# Side-chain replacements in a minibinder against NADH-quinone oxidoreductase subunit E

The target was subunit E of bacterial NADH-quinone oxidoreductase (respiratory complex I). The site comprised an acidic helix with exposed nonpolar side chains, its following loop and a neighbouring hydrophobic patch.

Target sequence: MLPRELEQEIAEMVRETDHVEEKIIDVIYLLQRHFGYFSDEAMGHAARLTGKTLVELEELATFYDFIYREPLGRFVIHVCDGVTCWMHHENGLFDYLCRKLGVEVGETTADGLFTVLPTACLGNCHNAPAMLVNGEHYGRLTPEKVDRILDNLRENADTIPLCLCR

Starting 87-residue binder: NESERIKERMMIIFKRLIKLFSKSRYFRYKIKKHKRRFKKFAKKNDDPKDLRRMIKVLIKHLEKMKKHMSKKMRRRLDRLIKKLKKI

This is the structural model for those sequences.
């Protein structure tokens, strides 16, 4: 199961607070990073270490776009394409990425590198169109910028840390 | 039994929600994600109280999504939310 150091880190985080709710998302992100996604095993550890029920943890995992209950690609792309306007625009950033990568929403590319997911808000609306790749913000995107970012990620896949948080 | 009735009603409503959002990749993805997670949760949990708790989570998310919808779409979604609340 958990490395002793990770278990001690989580236990200390929980002990340091009167309100475990303030730390529970960070606990989930630590476990998600260790397991690659918030697996059933990771959720069991979260319940044991935080005192939250499995129902409460499932609720949190369902509510937060960055808690992943399924295995994903090496790079997880979250797209913010102006949610209020995208119902009328078929050719937004989301559509471009899906066509470029040859995937449908939530699918992983055949080479295992990319998963494209929607998100409601990235907190970067003045730099729209924007996306996150494994928590890193990219804004003011054009097709050309997107292509360069994807090419760079492919070329440097072995050197870029595998991080699924944020 | 009560748990099985809840699960059956939820599958019907998920089907209708997916159809409602068929032209919206964002909303359709969100509903399909909720459906997958509900099904996985329900396989391991047969307590009606816990199942209804997950339904309340879905309702909460649907209410938040409404502010990004047209008036026509909001009305159609409201009818489905009413059905969810009756489960």
């Amino acid at each position: 199961m958990l490395p002793r150091e990770l278990e001690q880190e989580i236990a200390e985080m929980v002990r340091e607070t009167d309100h475990v709710e303030e730390k529970i998302i960070d606990v989930i992100y630590l476990l998600q990073r260790h397991f690659g996604y918030f697996s059933d095993e990771a959720m069991g550890h979260a319940a044991r270490l935080t005192g939250k029920t499995l129902v409460e943890l499932e609720e949190l995992a369902t509510f937060y776009d960055f808690i992943y209950r399924e295995p994903l690609g090496r790079f997880v792309i979250h797209v913010c394409d102006g949610v209020t306007c995208w119902m009328h625009h078929e050719n937004g950033l989301f559509d471009y990425l899906c066509r470029k990568l040859g995937v449908e929403v939530g699918e992983t590319t055949a080479d295992g590198l990319f998963t494209v997911l929607p998100t409601a808000c990235l907190g970067n609306c003045h730099n729209a169109p924007a996306m996150l790749v494994n928590g890193e913000h990219y804004g003011r995107l054009t097709p050309e910028k997107v292509d360069r970012i994807l090419d760079n990620l492919r070329e440097n896949a072995d050197t870029i840390p595998l991080c699924l948080c944020r | 039994n009560e748990s099985e009735r809840i699960k059956e009603r939820m599958m019907i409503i998920f089907k209708r929600l997916i159809k409602l959002f068929s032209k919206s990749r964002y909303f359709r993805y969100k509903i399909k994600k909720h459906k997958r997670r509900f099904k996985k949760f329900a396989k391991k949990n047969d307590d009606p109280k816990d199942l209804r708790r997950m339904i309340k989570v879905l309702i909460k998310h649907l209410e938040k999504m409404k502010k990004h919808m047209s008036k026509k779409m909001r009305r159609r979604l409201d009818r489905l939310i009413k059905k969810l609340k009756k489960i």

All structures and binding outcomes described here came from computation, not measurement. Each round altered the parent sequence, the best binder so far, and replacements were carried forward only where stated.

## 1. Arg25Pro

In binder helix 2, Arg25 formed a salt bridge with target Asp95 and touched Val105. Proline was predicted to be neutral. Both contacts lapsed, as did that of binder Lys64 with target Phe63, suggesting that they contributed little.

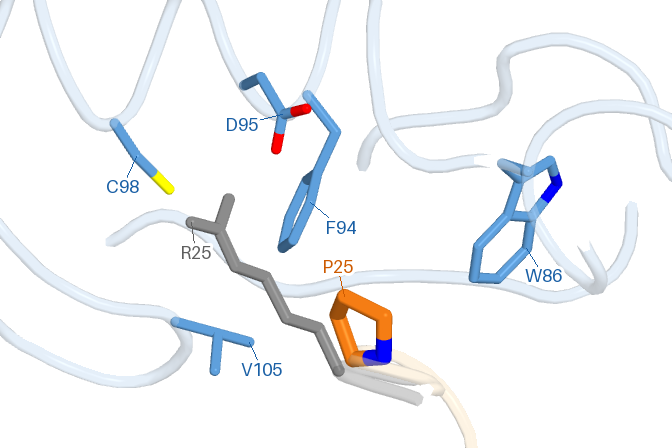
Arg25Pro near target Asp95 and Val105, with the old side chain gray, the new one orange and target residues blue. The close-ups each come from a single predicted structure, whose polar contacts are dashed; a bond that most other predictions lack is treated as absent in the text.

## 2. Tyr29Phe

Tyr29, in helix 2, lay against target Val105, Gly106, Leu117 and Pro118. Computed binding was essentially unchanged with phenylalanine. The ring kept all but Gly106, so the hydroxyl appeared dispensable.

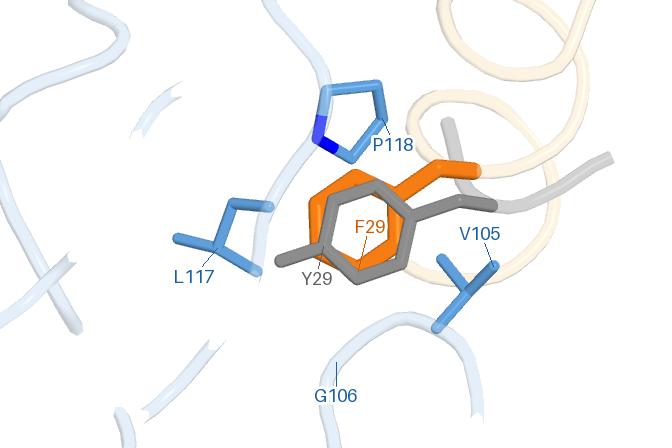
Tyr29Phe with target Val105, Gly106, Leu117 and Pro118.

## 3. Tyr29Glu and Arg36Met

Tyr29 covered that same patch, while Arg36, further along helix 2, paired with target Glu70. The variant was a poorer predicted binder and could not be placed reliably. Putting charge on a nonpolar surface, losing the salt bridge, or both may have been responsible.

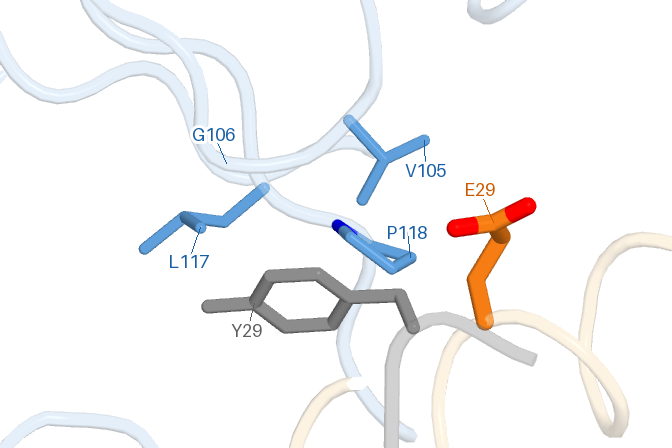
Tyr29Glu with target Val105, Gly106, Leu117 and Pro118.

## 4. Phe41Trp and Val57Leu

Phe41 in helix 2 contacted target Val55 and Glu58, and Val57 in helix 3 met target Glu59. Enlarging both left computed binding about level. Trp41 touched target Leu54 and Val55, and Leu57 touched target Val55 and Glu59; the added bulk apparently just redistributed the packing.

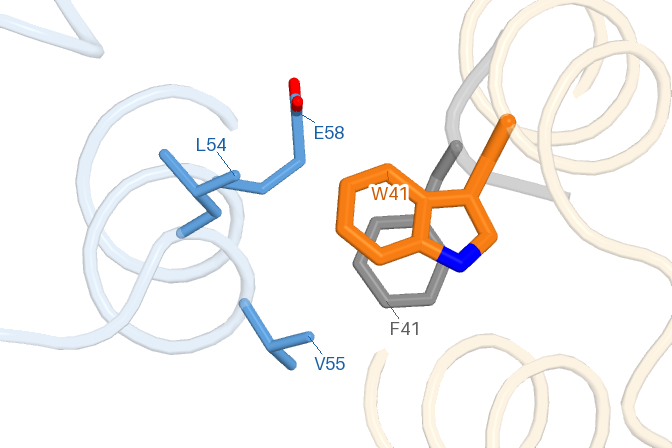
Phe41Trp with target Leu54, Val55 and Glu58.

## 5. Arg25Pro, Lys40Arg and Val57Thr

Arg25 contacted target Asp95 and Val105, and Val57 touched target Glu59. Lys40, in helix 2, paired with target Asp40 near the like-charged Arg69. Computed binding went up, and this variant became the parent sequence.

Arg40 bridged target Asp40 and Glu70 while resting against Arg69, Thr57 met target Glu59, Thr62 and Phe63, and Pro25 only grazed target Val105. Arginine's broad guanidinium group may suit the neighbouring carboxylates, although its contribution was not isolated.

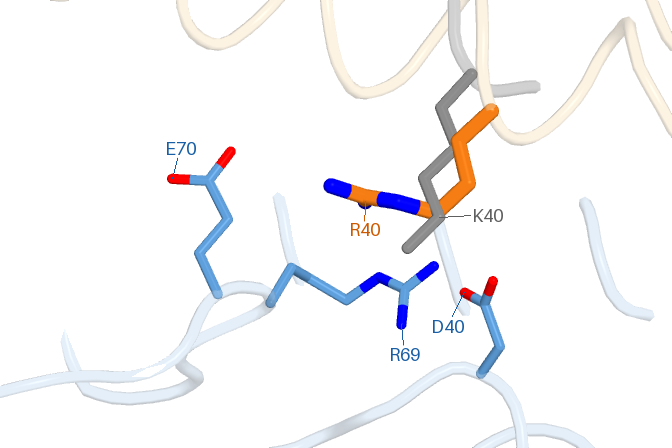
Lys40Arg with target Asp40, Arg69 and Glu70.

## 6. Arg40Gln and Met54Asn

Arg40 linked target Asp40 and Glu70, while Met54 in helix 3 rested on target Val55 and Glu58. The pair was predicted to be strongly deleterious, and no dependable binding mode emerged. Lost charge pairing and lost nonpolar packing were both plausible causes.

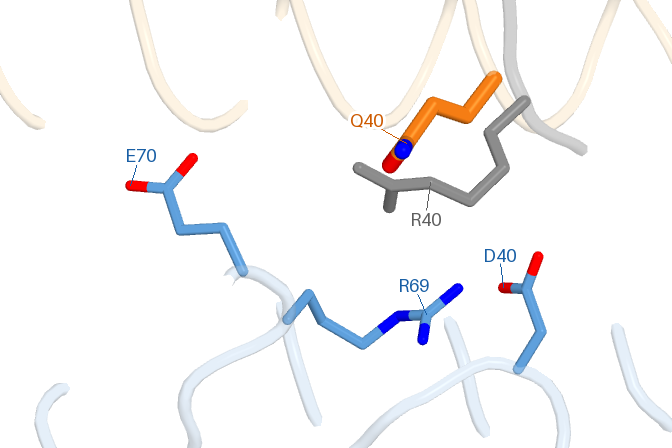
Arg40Gln with target Asp40, Arg69 and Glu70.

## 7. Asp50Lys and Arg53Met

Both original helix 3 residues touched target Val55, and Arg53 formed salt bridges with target Glu56 and Glu59. The variant was predicted to bind more weakly, with uncertain placement. Removing arginine from this acidic surface may have mattered, as may the charge reversal at position 50.

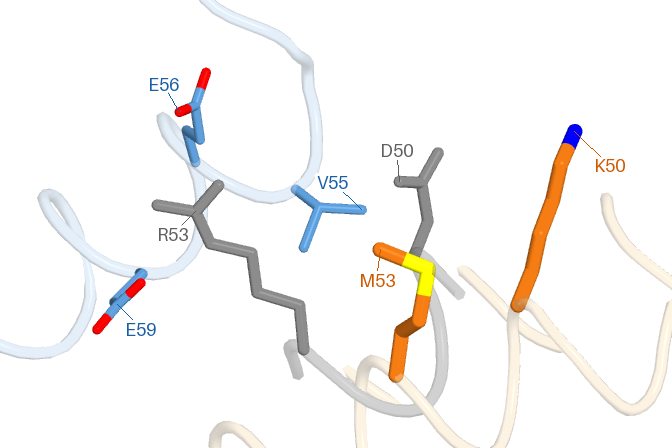
Arg53Met and Asp50Lys with target Val55, Glu56 and Glu59.

## 8. Phe27Tyr, Arg37Lys and Arg40Glu

In helix 2, Phe27 brushed target Met87, Arg37 hydrogen-bonded to target Thr62 and the Ala61 backbone, and Arg40 paired with target Asp40 and Glu70. Computed binding went down sharply, and new contacts could not be assigned. Glu40 may have been repelled by those acids, but the other replacements could also have contributed.

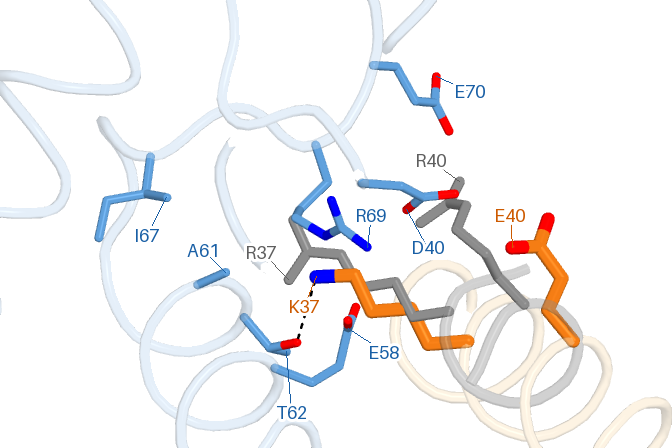
Arg37Lys and Arg40Glu with target Asp40, Ala61, Thr62, Arg69 and Glu70.

## 9. His68Gln

His68, in helix 3, made only glancing contact with target Met87. Glutamine made little difference to computed binding. It found no lasting partner, consistent with a peripheral position.

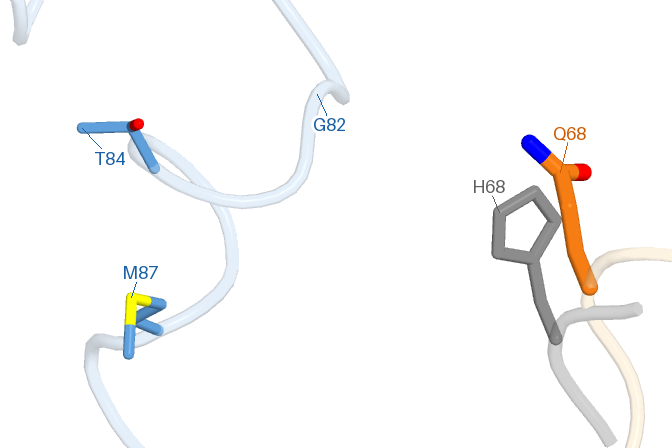
His68Gln with target Gly82, Thr84 and Met87.

## 10. Asp50His and His68Phe

Asp50 lay against target Val55, and His68 skimmed target Met87. Replacing both gave a poorer predicted binder with no well-defined orientation. The original contacts did not explain the decline.

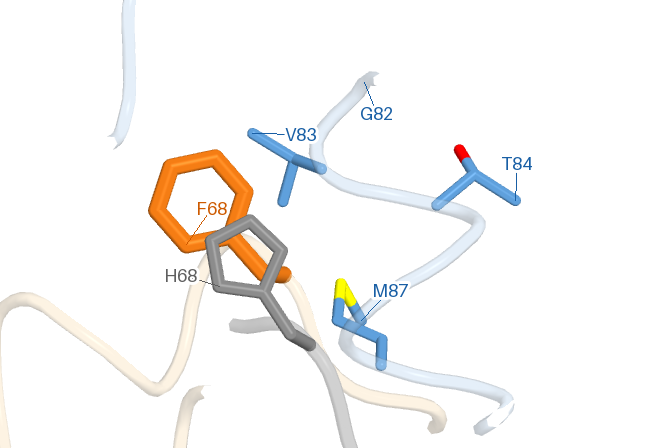
His68Phe with target Gly82, Val83, Thr84 and Met87.

## 11. Arg37Asn

Besides its hydrogen bonds to target Ala61 and Thr62, Arg37 leaned on target Arg69. Asparagine was predicted to be beneficial and entered the parent sequence.

Asn37 kept the Thr62 hydrogen bond and touched target Glu58. Binder Lys33 gained a hydrogen bond to the target Tyr64 backbone, and Arg40 exchanged target Asp40 for Glu58. A shorter, neutral side chain may have eased repulsion near Arg69 and made room for its neighbours.

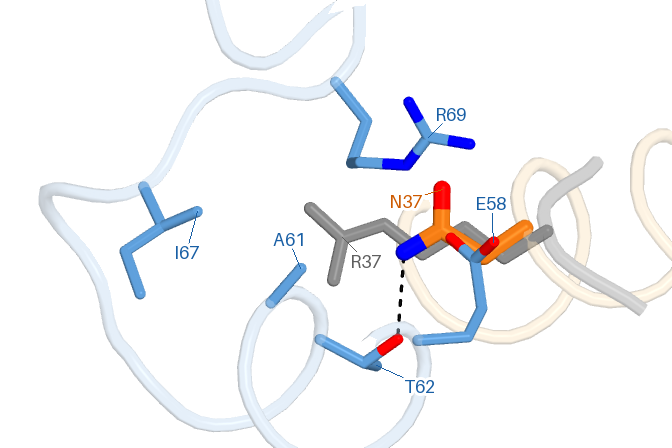
Arg37Asn with target Glu58, Ala61, Thr62 and Arg69.

## 12. His34Leu and His68Phe

His34 in helix 2 touched target Thr62, and His68 now lay against target Val83 and Trp86. The variant was predicted to bind much more weakly. Leu34 retained Thr62 and Phe68 only Val83, while binder Lys33, Asn37 and Phe41 each lost some packing. The interface may have shifted, but neither replacement was tested alone.

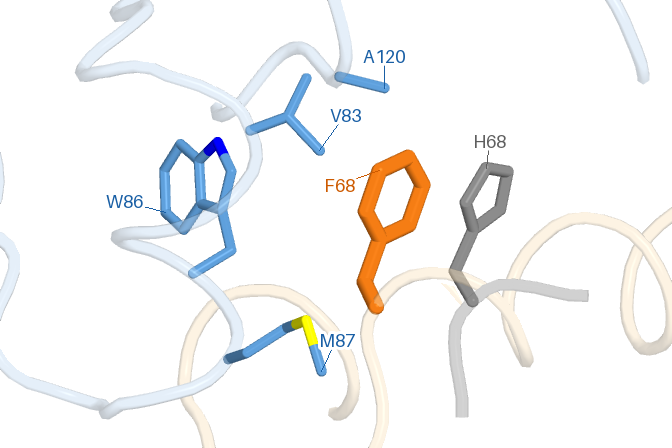
His68Phe with target Val83, Trp86 and Met87.

## 13. Arg28Tyr and Lys64Met

Arg28 in helix 2 and Lys64 in helix 3 scarcely reached target Val105 and Phe63, respectively. The result was a better predicted binder, and both replacements were kept. Tyr28 settled against Val105 and Met64 against Phe63, while binder Lys33 gained a hydrogen bond to the target Ile67 backbone. Exchanging charged groups for more hydrophobic ones probably suited one or both nonpolar partners.

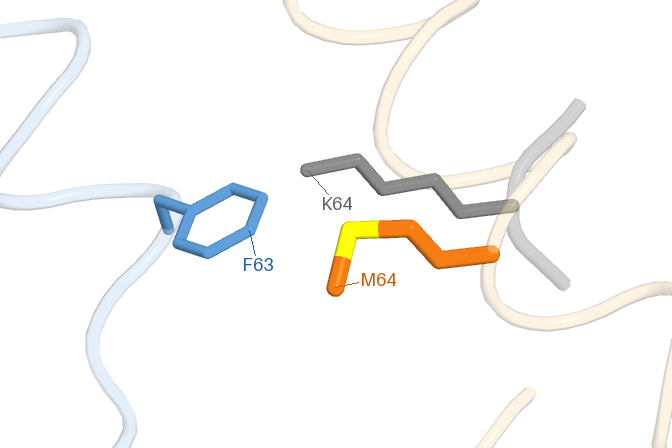
Lys64Met with target Phe63.

## 14. His61Lys

His61, in helix 3, rested on target Phe63. With lysine, computed binding went down. Lys61 still touched Phe63, hydrogen-bonded to its backbone and paired with target Asp65, but binder Ser24 and Lys30 lost hydrogen bonds to the target backbone at Trp86 and Thr62. Those losses, or the missing ring, may have outweighed the gains.

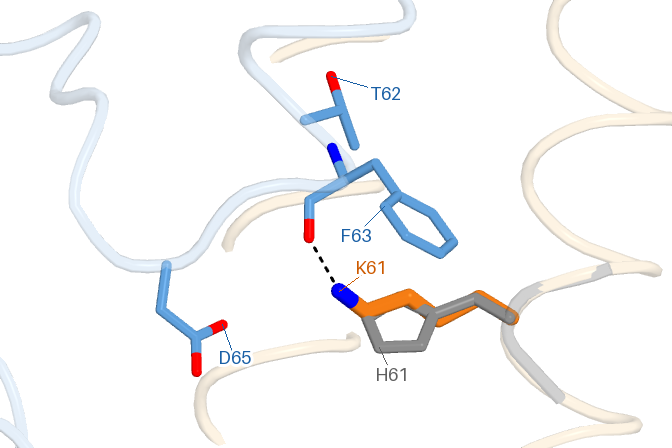
His61Lys with target Thr62, Phe63 and Asp65.

## 15. Tyr29Trp and Lys49Asp

Tyr29 occupied the patch around target Pro118, whereas Lys49 in helix 3 had no regular target partner. Together the replacements were predicted to be neutral. Trp29 covered the same residues and Asp49 remained unengaged, suggesting that the patch tolerated a larger ring.

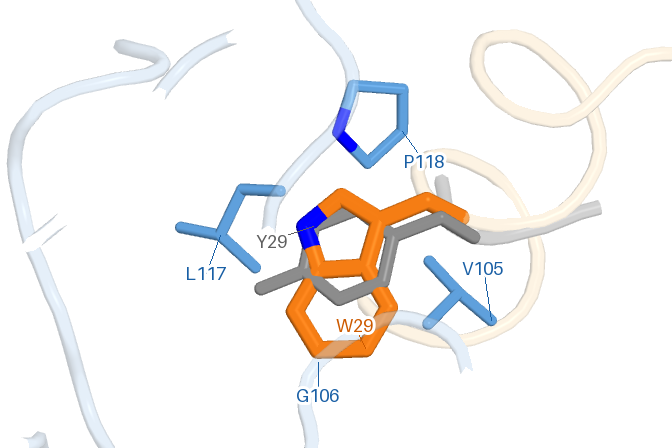
Tyr29Trp with target Val105, Gly106, Leu117 and Pro118.

## 16. Tyr29Trp, Lys49Asp and His61Lys

This round combined the preceding pair with replacement of His61, which contacted target Phe63. The combination was predicted to be deleterious. Trp29 kept its patch, Asp49 stayed free, and Lys61 touched Phe63 without forming a salt bridge. Given rounds 14 and 15, His61Lys was the likely cause.

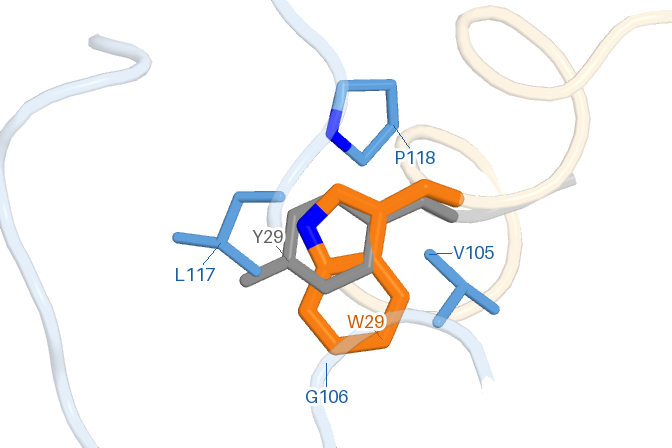
Tyr29Trp beside target Val105, Gly106, Leu117 and Pro118.

## 17. Met54Leu and Ile55Val

In helix 3, Met54 touched target Glu58, and Ile55 made no persistent target contact. The variant was predicted to bind more tightly and was retained. Binder Leu54 met target Val55 and Glu58, and binder Phe41 also reached Glu58, while binder Val55 stayed outside the interface. Branched leucine may have fitted better, although an indirect effect of Ile55Val remained possible.

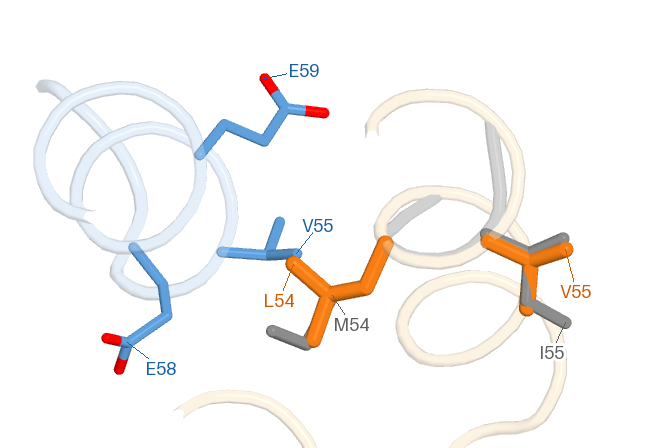
Met54Leu and Ile55Val with target Val55, Glu58 and Glu59.

## Final design and target preferences

The best design came from round 17 and carried Arg25Pro, Arg28Tyr, Arg37Asn, Lys40Arg, Met54Leu, Ile55Val, Val57Thr and Lys64Met. It was a far better predicted binder than the start, with a confidently modelled interface.

Final sequence: NESERIKERMMIIFKRLIKLFSKSPYFYYKIKKHKRNFKRFAKKNDDPKDLRRLVKTLIKHLEMMKKHMSKKMRRRLDRLIKKLKKI

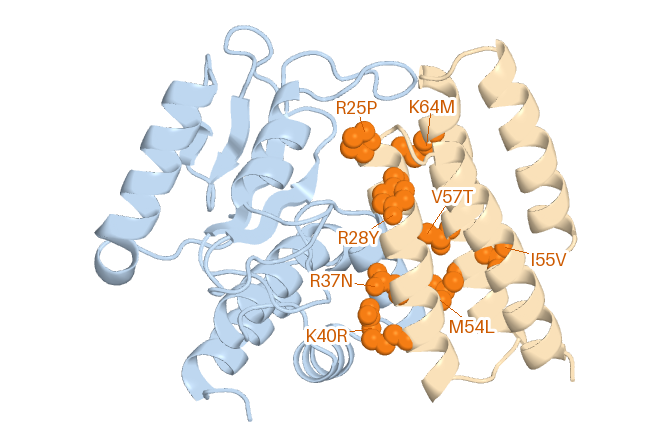
The final complex, with the target pale blue, the binder pale orange and side chains that differ from the start as orange spheres.

The predictions favored an aromatic ring at binder position 29, with Tyr26 and Tyr28 nearby, on the patch around target Val105 and Pro118. They also favored binder Phe41 and Leu54 against target Val55, and His61 and Met64 against target Phe63. On the acidic surface, the preferred design used Arg40 and Arg53 for salt bridges, Lys30 and Lys33 for hydrogen bonds to the target backbone, and compact, neutral Asn37 and Thr57 for further hydrogen bonds. Several of these residues were never varied individually.

The predictions disfavored lysine at binder position 61. They also disfavored combinations that placed glutamate at 29, removed arginine from 40 or 53, replaced Asp50 or introduced Phe68, although no single replacement in those combinations could be assigned the loss.